# A mixed apolar and polar site on a bacterial acetyltransferase

The target is a bacterial acetyltransferase, an enzyme of the family that transfers acetyl groups to its substrates. The site considered here poses a mixed chemical problem. Apolar patches lie beside serine-rich loops and isolated positive charges, so a binder has to bury greasy side chains without stranding polar ones. The binder is a minibinder, a small protein built from three helices. All structures and all effects on binding described here are computed; none has been measured.

Target sequence: MQALAQFAPGATGVRVALHRWRGVRIGQRVFISTDVIVETAHPELVSIGDNVVLGVRSTIIAHFNDLTRQILGTRRYSVSIEDDVWIGPGAIILPGVTIGRGSVVTAGSVVSGSVPAMVVVQGNPARPIARCEVPLGSQSSATEFYRRLKPLRSSEEVTRA

Starting design: SKEERLKKAKKKLAKLQKKIEKKAEEQGYNVEDLRHLFGMPDIVHAYMPKEDHADIVEGAIESLESFAEELEQ

Predicted structure:
């Protein structure tokens, strides 16, 4: 069945409900795809806004398995995914980052630093490669998103929103 | 047919992308970044109904055509 693009309320609804019960803060209209990993040890350190999409096999990590200092490390490791964010399949979100509203993480990217609002990031480490003028979240039009993409020059900087 | 429309749209997108890459690079754009941006619709399709796929690719064509016009200015 080719229903991966379907936002079936039953499938994603159960996954969202279970993660909320674990202590993950999750907004409204969030789609969590198959095989997504949301921080296994410290679910309370993850915050997900409204209209977010987490792609197949994406991973959110809010801890390190080294000699982590519990007192200093827990808040620094928190991950915040703001409203209208699209997380591509297989992307990895590392501890301590905020992904700004309306931004897109391309498939397979590794996000090790915070991402400004309304940009597309790609790579390992992920870096901005375009501005988006319309978000690509669960309640957005993919057609309109692509119509409004603005590629960035290599020398362009993106300021935080 | 919707399948023929999608195939035609994908072909047009690939042609347009290849056509503008040299000029974009001359103006400071990273060609690999452009390939990721305009190759992305194949991945995003997985989260959308099949009947929307051609519209999405055609939206990407419109954006790339607008970008191509900006490169000519």
């Amino acid at each position: 069945m080719q229903a991966l693009a379907q936002f079936a309320p039953g499938a994603t609804g159960v996954r969202v409900a279970l993660h909320r019960w674990r202590g993950v803060r999750i907004g409204q209209r969030v789609f969590i795809s198959t095989d997504v990993i949301v921080e296994t040890a410290h679910p309370e350190l993850v915050s997900i806004g409204d209209n977010v999409v987490l792609g197949v096999r994406s991973t959110i990590i809010a801890h390190f398995n080294d000699l982590t200092r519990q007192i200093l490390g827990t808040r620094r490791y928190s991950v915040s995914i703001e409203d209208d964010v699209w997380i591509g399949p297989g992307a990895i979100i590392l501890p301590g980052v905020t992904i700004g509203r309306g931004s897109v993480v391309t498939a397979g990217s590794v996000v090790s630093g915070s991402v400004p609002a309304m940009v597309v990031v790609q790579g390992n480490p992920a870096r901005p490669i375009a501005r988006c003028e319309v978000p690509l979240g669960s309640q957005s039009s993919a057609t309109e998103f692509y119509r409004r993409l603005k590629p960035l020059r290599s020398s362009e900087e993106v300021t935080r929103a | 047919s919707k399948e023929e429309r999608l195939k035609k749209a994908k072909k047009k997108l690939a042609k347009l992308q290849k056509k503008i890459e040299k000029k974009a690079e001359e103006q400071g754009y990273n060609v690999e970044d452009l390939r990721h941006l305009f190759g992305m619709p194949d991945i995003v399709h997985a989260y959308m109904p099949k009947e929307d796929h051609a519209d999405i690719v055609e939206g990407a064509i419109e954006s790339l055509e607008s970008f191509a016009e900006e490169l000519e200015q």

On the target, the strand residues Val120, Ile129, Ala130, Leu149 and Pro151 offer a largely apolar surface, with Gln122 and Arg127 beside it. A helix contributes Ala142, Thr143, Tyr146 and Arg147. Loops supply Phe31, Val56, Trp86 and Pro89 on one side, and the polar stretch from Ser138 to Ser141 on another. The starting design lays helix 2 across the middle of this surface. Helix 3 runs along the target's Tyr146 and Arg147, and the loop before helix 2 reaches the target's Arg153 and Ser154. Each step below is compared with the working design, meaning the best design so far.

## Arg127, Tyr146 and the apolar strands

The first step is Asp33→Pro, a substitution on helix 2 that is computed to be strongly unfavorable. In the working design, Asp33 forms a salt bridge with the target's Arg127 and rests against Ile129. Pro33 keeps the contact with Ile129 but has no charge to offer the arginine. The backbone of the binder's Asn30 gains a hydrogen bond to Ser154, which evidently does not compensate. The lost charge pairing is the likeliest reason, and Asp33 stays.

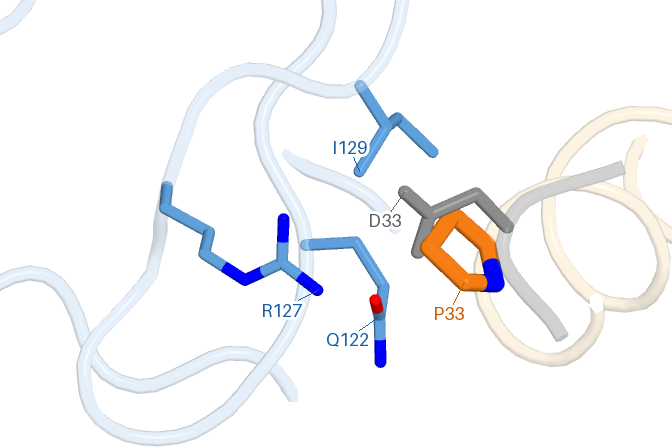
Close-up of Asp33→Pro, with the old side chain in gray, the new one in orange and the target's Gln122, Arg127 and Ile129 in blue. In every panel, a dashed line is a polar contact in that particular model; the text goes by what most predictions agree on, which may be fewer bonds.

The next step, Ala60→Arg on helix 3, lowers predicted affinity. Ala60 is a small residue lying against the target's Tyr146. Arg60 keeps that contact and adds a hydrogen bond to the same tyrosine, while the binder's Met40 loses its own contact with Tyr146. The much larger side chain probably crowds a place that suits a small one, so the new hydrogen bond brings no net gain. The working design keeps Ala60.

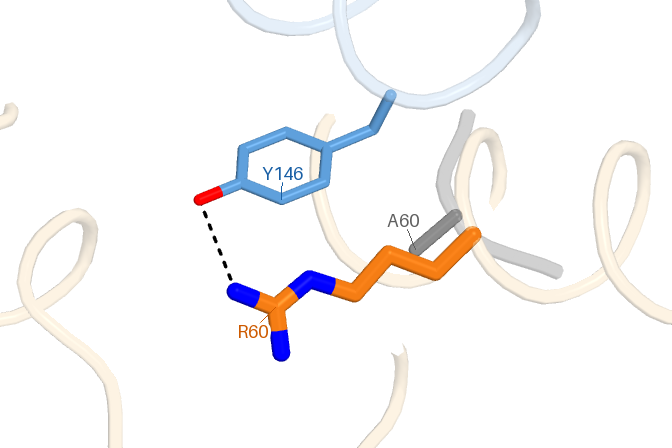
Close-up of Ala60→Arg beside the target's Tyr146.

With Leu37→Lys, in the middle of helix 2, the modelled interface deteriorates severely. Leu37 sits among the target's Val120, Ile129, Ala130 and Pro151, an almost entirely apolar setting. For Lys37 the model settles on no reliable placement, so its new contacts cannot be described. A positive charge is likely to be poorly accommodated among these side chains. Leu37 is retained.

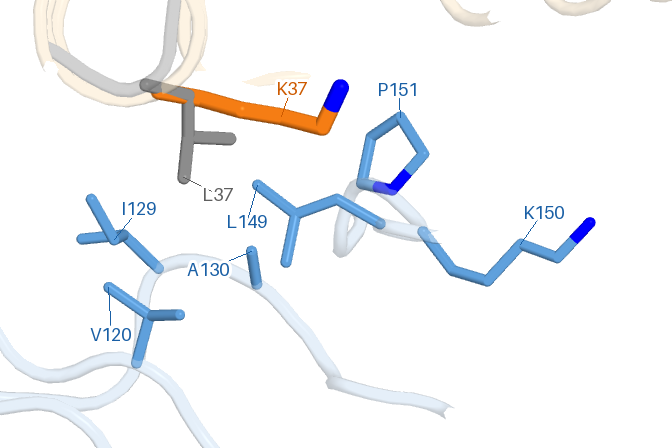
Close-up of Leu37→Lys with the target's Val120, Ile129, Ala130, Leu149, Lys150 and Pro151.

## The loops around Trp86

Tyr47→Glu, toward the end of helix 2, is computed to be favorable. Tyr47 packs against the target's Phe31, Gly55, Trp86 and Pro89, and its side chain hydrogen-bonds to the backbone of Val56. Glu47 keeps the bond to Val56 and the contacts with Trp86 and Pro89, gives up Phe31 and Gly55, and gains a hydrogen bond to Ser33. Nearby, the binder's Met48 now meets Val53 and Ser138, and its Glu51 hydrogen-bonds to Ser141. A smaller, acidic side chain may suit this partly polar corner better than a bulky ring. The substitution is carried forward, and Glu47 joins the working design.

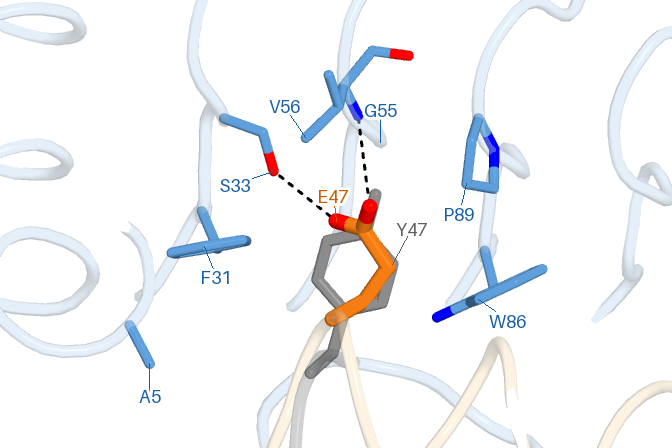
Close-up of Tyr47→Glu with the target's Ala5, Phe31, Ser33, Gly55, Val56, Trp86 and Pro89.

Glu47→Asp then tests the same charge on a shorter side chain, and predicted affinity is essentially unchanged. The contacts, however, change a great deal. Asp47 only grazes the target's Ser33 and loses the hydrogen bonds and packing that Glu47 makes. Met48 exchanges Val53 and Ser138 for Leu136. The contacts do not explain why so much can be lost at no predicted cost, and they caution against crediting the hydrogen bonds of Glu47 alone for the previous gain. The working design keeps Glu47.

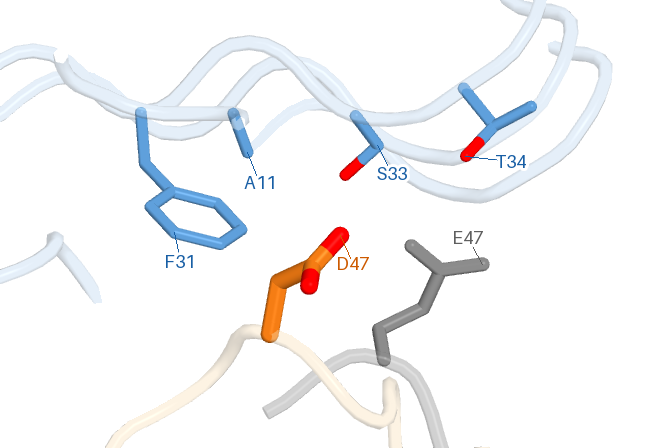
Close-up of Glu47→Asp, with the old binder laid onto the new pose and the target's Ala11, Phe31, Ser33 and Thr34 drawn.

## The Pro151 edge and the turn after helix 2

Phe67→Glu, near the end of helix 3, brings a large predicted loss of affinity. Phe67 lies against the target's Pro151, and Glu67 touches the same proline, so the list of contacts hardly registers the damage. The binder's Phe38 even gains a contact with Leu149. The difference probably lies in the quality of the contact, since a charged group replaces an aromatic ring against an apolar proline. Phe67 remains in place.

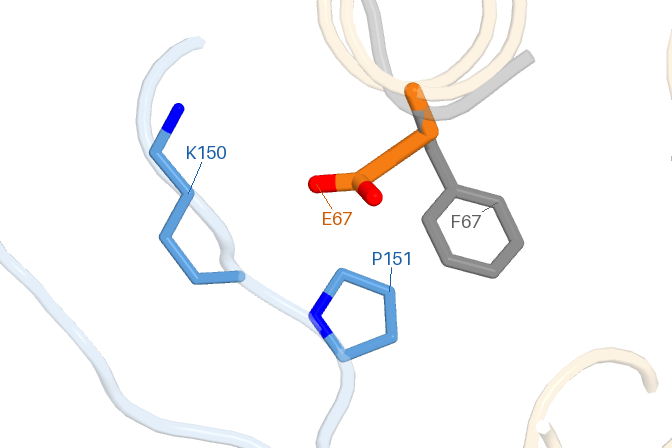
Close-up of Phe67→Glu beside the target's Lys150 and Pro151.

A second substitution in the middle of helix 2, Leu37→Tyr, is computed to be unfavorable. Tyr37 holds on to the target's Ala130, Leu149 and Pro151 but loses Val120 and Ile129. Elsewhere, the binder's Phe38 lets go of Pro151, and the side chain of Ser63 loses its hydrogen bond to the backbone of Leu149. The larger, partly polar side chain probably fits less well than leucine into this apolar patch. The working design again keeps Leu37.

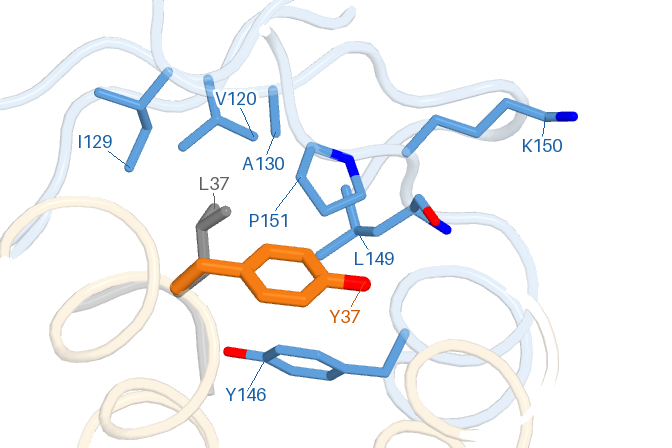
Close-up of Leu37→Tyr with the target's Val120, Ile129, Ala130, Tyr146, Leu149, Lys150 and Pro151.

Met48→Asn, in the loop after helix 2, leaves the modelled interface about as good as before. Met48 rests on the target's Val53 and Ser138, whereas Asn48 makes no lasting contact with the target, and neighboring Glu47 loses its packing against Val56. Why these losses carry no predicted penalty is not apparent from the contacts. Met48 stays in the working design.

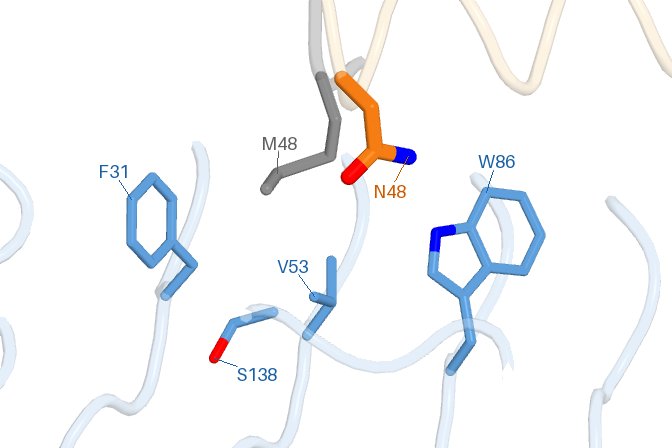
Close-up of Met48→Asn with the target's Phe31, Val53, Trp86 and Ser138.

For Leu34→Met, at the Pro151 edge of helix 2, no meaningful change in predicted affinity appears. Leu34 touches the target's Pro151, and Met34 does not do so consistently. Both side chains are apolar and similar in size, and the single contact at stake may simply contribute little. The working design is unaltered.

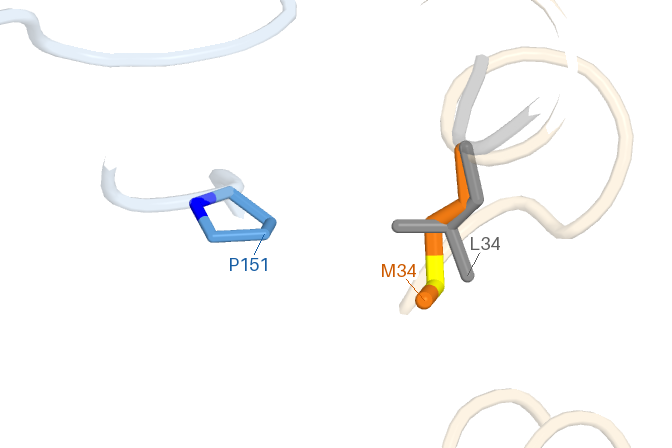
Close-up of Leu34→Met beside the target's Pro151.

## The Tyr146 face and the connecting loops

With Pro41→Ile, on helix 2, the modelled interface becomes much worse. Pro41 packs against the target's Tyr146. Ile41 does the same, and its backbone adds a hydrogen bond to that residue. Other contacts shift: the binder's Met40 gains Phe145 and Glu47 gains Phe31, but Phe38 loses Pro151 and Glu47 loses both its hydrogen bond to the backbone of Val56 and its packing there. The bulkier side chain may be pushing neighboring residues out of place. Pro41 is kept.

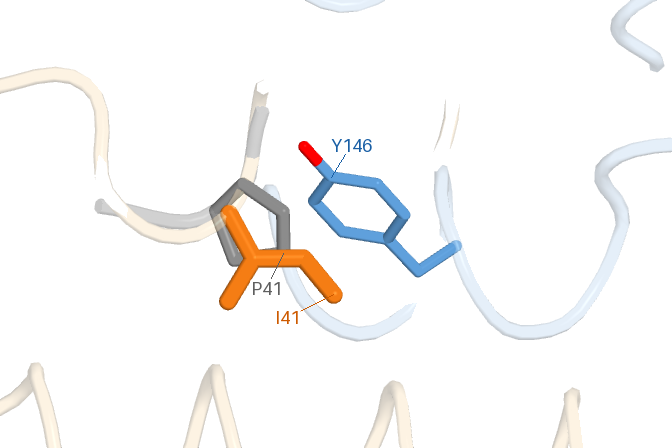
Close-up of Pro41→Ile beside the target's Tyr146.

Gly28→Ala, in the loop before helix 2, is computed to be neutral. The backbone of Gly28 hydrogen-bonds to the target's Ser154, and the backbone of Ala28 does exactly the same. Because the interaction does not involve the side chain, an added methyl group plausibly matters little. Gly28 remains.

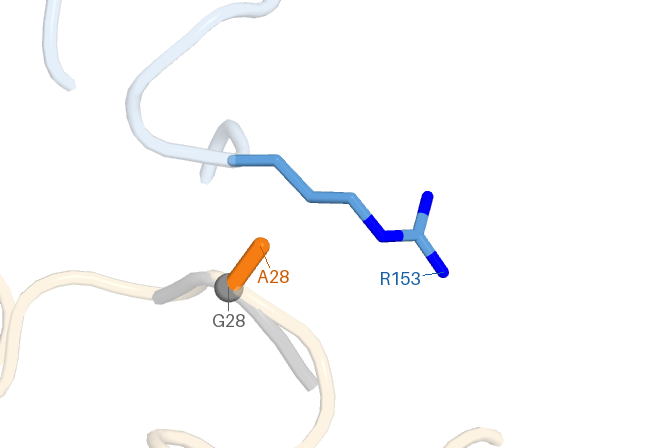
Close-up of Gly28→Ala near the target's Arg153.

The step Lys50→Arg, in the loop after helix 2, likewise leaves predicted affinity about where it was. The side chain of Lys50 hydrogen-bonds to the backbone of the target's Ser138, and Arg50 extends this to the backbone of Ser140 as well. Both residues carry a positive charge and can serve the same polar loop, which may be why the exchange makes little difference. The working design keeps Lys50.

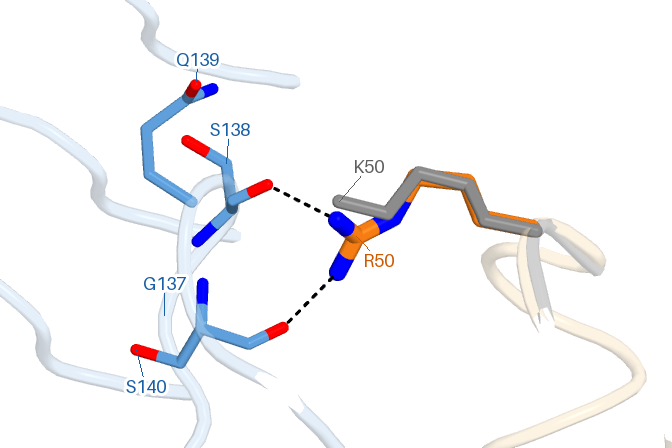
Close-up of Lys50→Arg with the target's Gly137, Ser138, Gln139 and Ser140.

Val44→Ile, on helix 2, improves the modelled interface. Val44 touches the target's Trp86, Leu136 and Tyr146; Ile44 keeps the first two and exchanges Tyr146 for Ala142. Around it, the backbone of Leu37 gains a hydrogen bond to Tyr146, Phe38 gains packing on Tyr146, and the backbone of Asp55 gains a hydrogen bond to Thr143. In return, Met40 loses Tyr146, while Glu62 and Ser63 lose packing on Arg147. The slightly larger apolar side chain probably fills this greasy region better. The substitution is carried forward, and the working design now contains both Glu47 and Ile44.

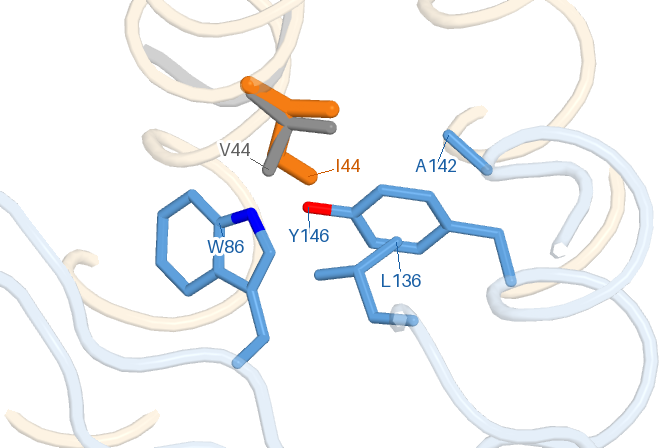
Close-up of Val44→Ile with the target's Trp86, Leu136, Ala142 and Tyr146.

## From the Arg127 contact to the start of helix 3

Asp33→Leu returns to the residue opposite the target's Arg127, and predicted affinity decreases. Leu33 still packs against Ile129, but the salt bridge with Arg127 is gone, and the binder's His36 loses its hydrogen bond to Gln122. A new contact between Ile44 and Tyr146 does not make up the difference. As with proline at this position, the missing negative charge is the probable cause. Asp33 stays.

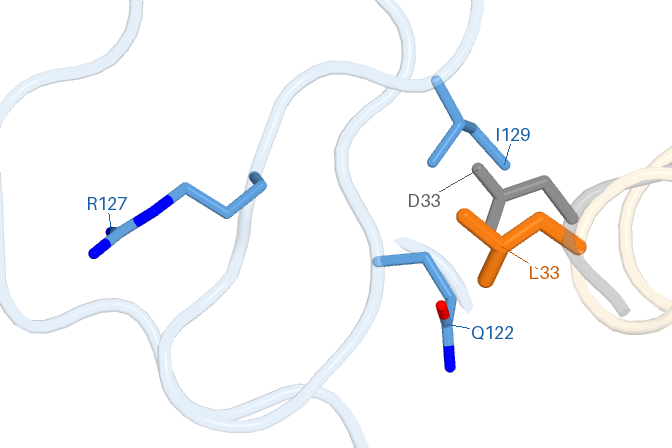
Close-up of Asp33→Leu with the target's Gln122, Arg127 and Ile129.

Tyr29→Met, in the loop before helix 2, is computed to be unfavorable. Tyr29 lies across the target's Pro151, Leu152 and Arg153, of which Met29 keeps only Arg153. The adjacent Gly28 loses its backbone hydrogen bonds to Ser154, and Asp55 loses its own to Thr143. Gains by Ile44 on Tyr146, Glu62 on Arg147 and Ser63 at the backbone of Leu149 do not offset this. The flexible methionine probably covers the strand edge less well than the broad aromatic ring. Tyr29 is retained.

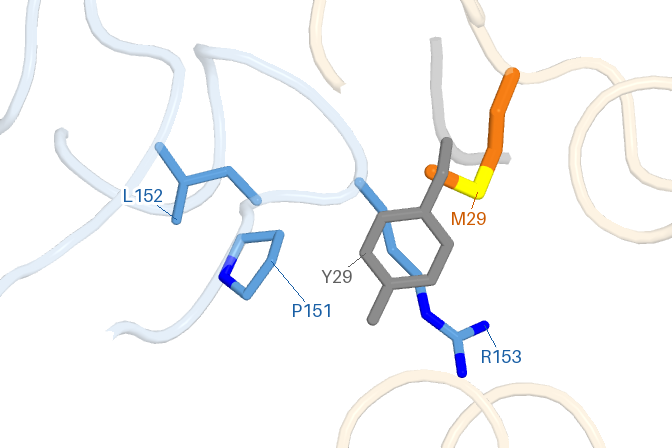
Close-up of Tyr29→Met with the target's Pro151, Leu152 and Arg153.

When Pro41→Met revisits the Tyr146 face, the modelled interface again deteriorates badly. Like isoleucine before it, Met41 packs on the target's Tyr146 and adds a backbone hydrogen bond to it. Asn30 gains a backbone hydrogen bond to Ser154, Met40 gains Phe145 and Ile44 gains Tyr146. Against this, Leu37 loses its backbone hydrogen bond to Tyr146, Phe38 loses its packing there, and Glu47 loses its hydrogen bond to Ser33. Once more, a side chain larger than proline may disturb its neighbors. The working design keeps Pro41.

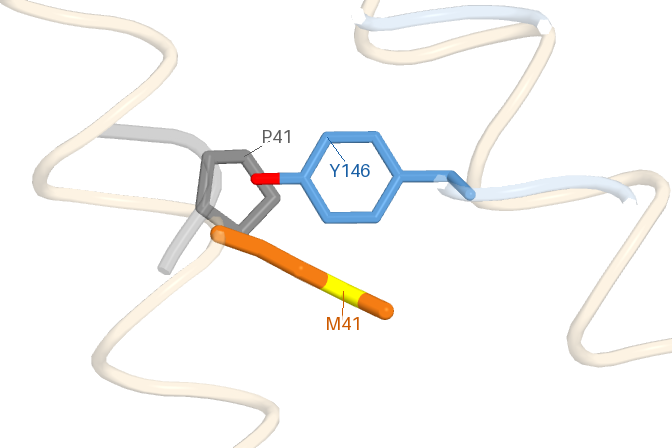
Close-up of Pro41→Met beside the target's Tyr146.

Gly28→Arg places a long, charged side chain in the loop before helix 2, with no clear effect on predicted affinity. The backbone hydrogen bonds to the target's Ser154 persist, and the arginine side chain adds no recorded contact of its own. As with alanine, the backbone appears to do the work here. Gly28 remains in the working design.

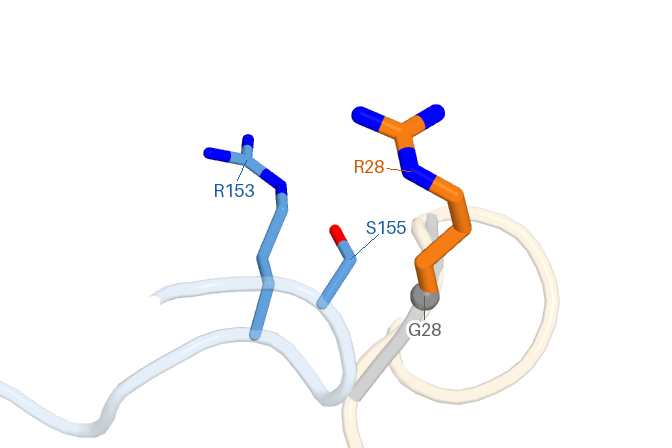
Close-up of Gly28→Arg near the target's Arg153 and Ser155.

Ile56→Asp, on helix 3, is computed to be highly unfavorable. Ile56 packs against the target's Ala142 and Tyr146. Asp56 keeps Tyr146, loses Ala142, and forms hydrogen bonds to both the side chain and the backbone of Thr143. Met40 gains Phe145 and Ile44 gains Tyr146, while Phe38 loses Tyr146, Glu47 loses Trp86 and Glu51 loses Ala142. Placing a charge where an apolar side chain was buried probably costs more than the new hydrogen bonds return. Ile56 is kept.

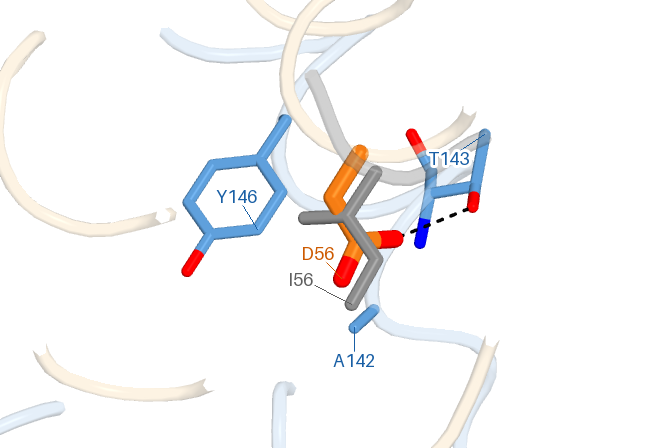
Close-up of Ile56→Asp with the target's Ala142, Thr143 and Tyr146.

The best design overall is therefore the starting design with Tyr47→Glu + Val44→Ile. Its predicted affinity is far higher than that of the starting design, and its modelled interface is a confident one.

Final design: SKEERLKKAKKKLAKLQKKIEKKAEEQGYNVEDLRHLFGMPDIIHAEMPKEDHADIVEGAIESLESFAEELEQ

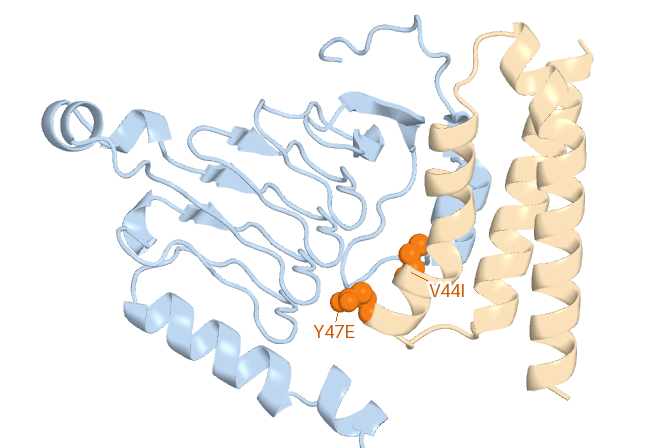
The whole final complex, with the target in pale blue, the binder in pale orange and the side chains that differ from the starting design shown as orange spheres.

## What this target wants from a binder

The predictions favor an apolar core on helix 2. Position 37, facing Val120, Ile129, Ala130 and Pro151, favors leucine over both a charged lysine and a larger tyrosine. Position 44, near Trp86, Leu136 and Ala142, favors isoleucine over valine. Position 41 favors compact proline against Tyr146, since both larger apolar residues tried there are predicted to be much worse.

Around this core, the predictions favor aromatic residues along the strand edge: tyrosine at position 29 over methionine, and phenylalanine at position 67 over glutamate. On helix 3, they favor an apolar residue at position 56 over aspartate and a small one at position 60 over arginine. In both of those cases, new hydrogen bonds do not rescue a substitution that puts a charged side chain against this face.

Charge has its own places. An acid at position 33 pairs with the target's Arg127, and neither uncharged replacement is predicted to match it. At position 47, near Ser33 and Val56, an acid is favored over tyrosine, although glutamate and aspartate score alike and the exact reason remains open.

Other positions look tolerant to the changes tried. Position 28 contributes through its backbone, position 50 accepts either basic residue, and positions 34 and 48 can lose their side-chain contacts without a clear predicted penalty. What the predictions advise against is charge in the apolar patches, bulk beside Tyr146 at positions 41 and 60, and the loss of the acid facing Arg127.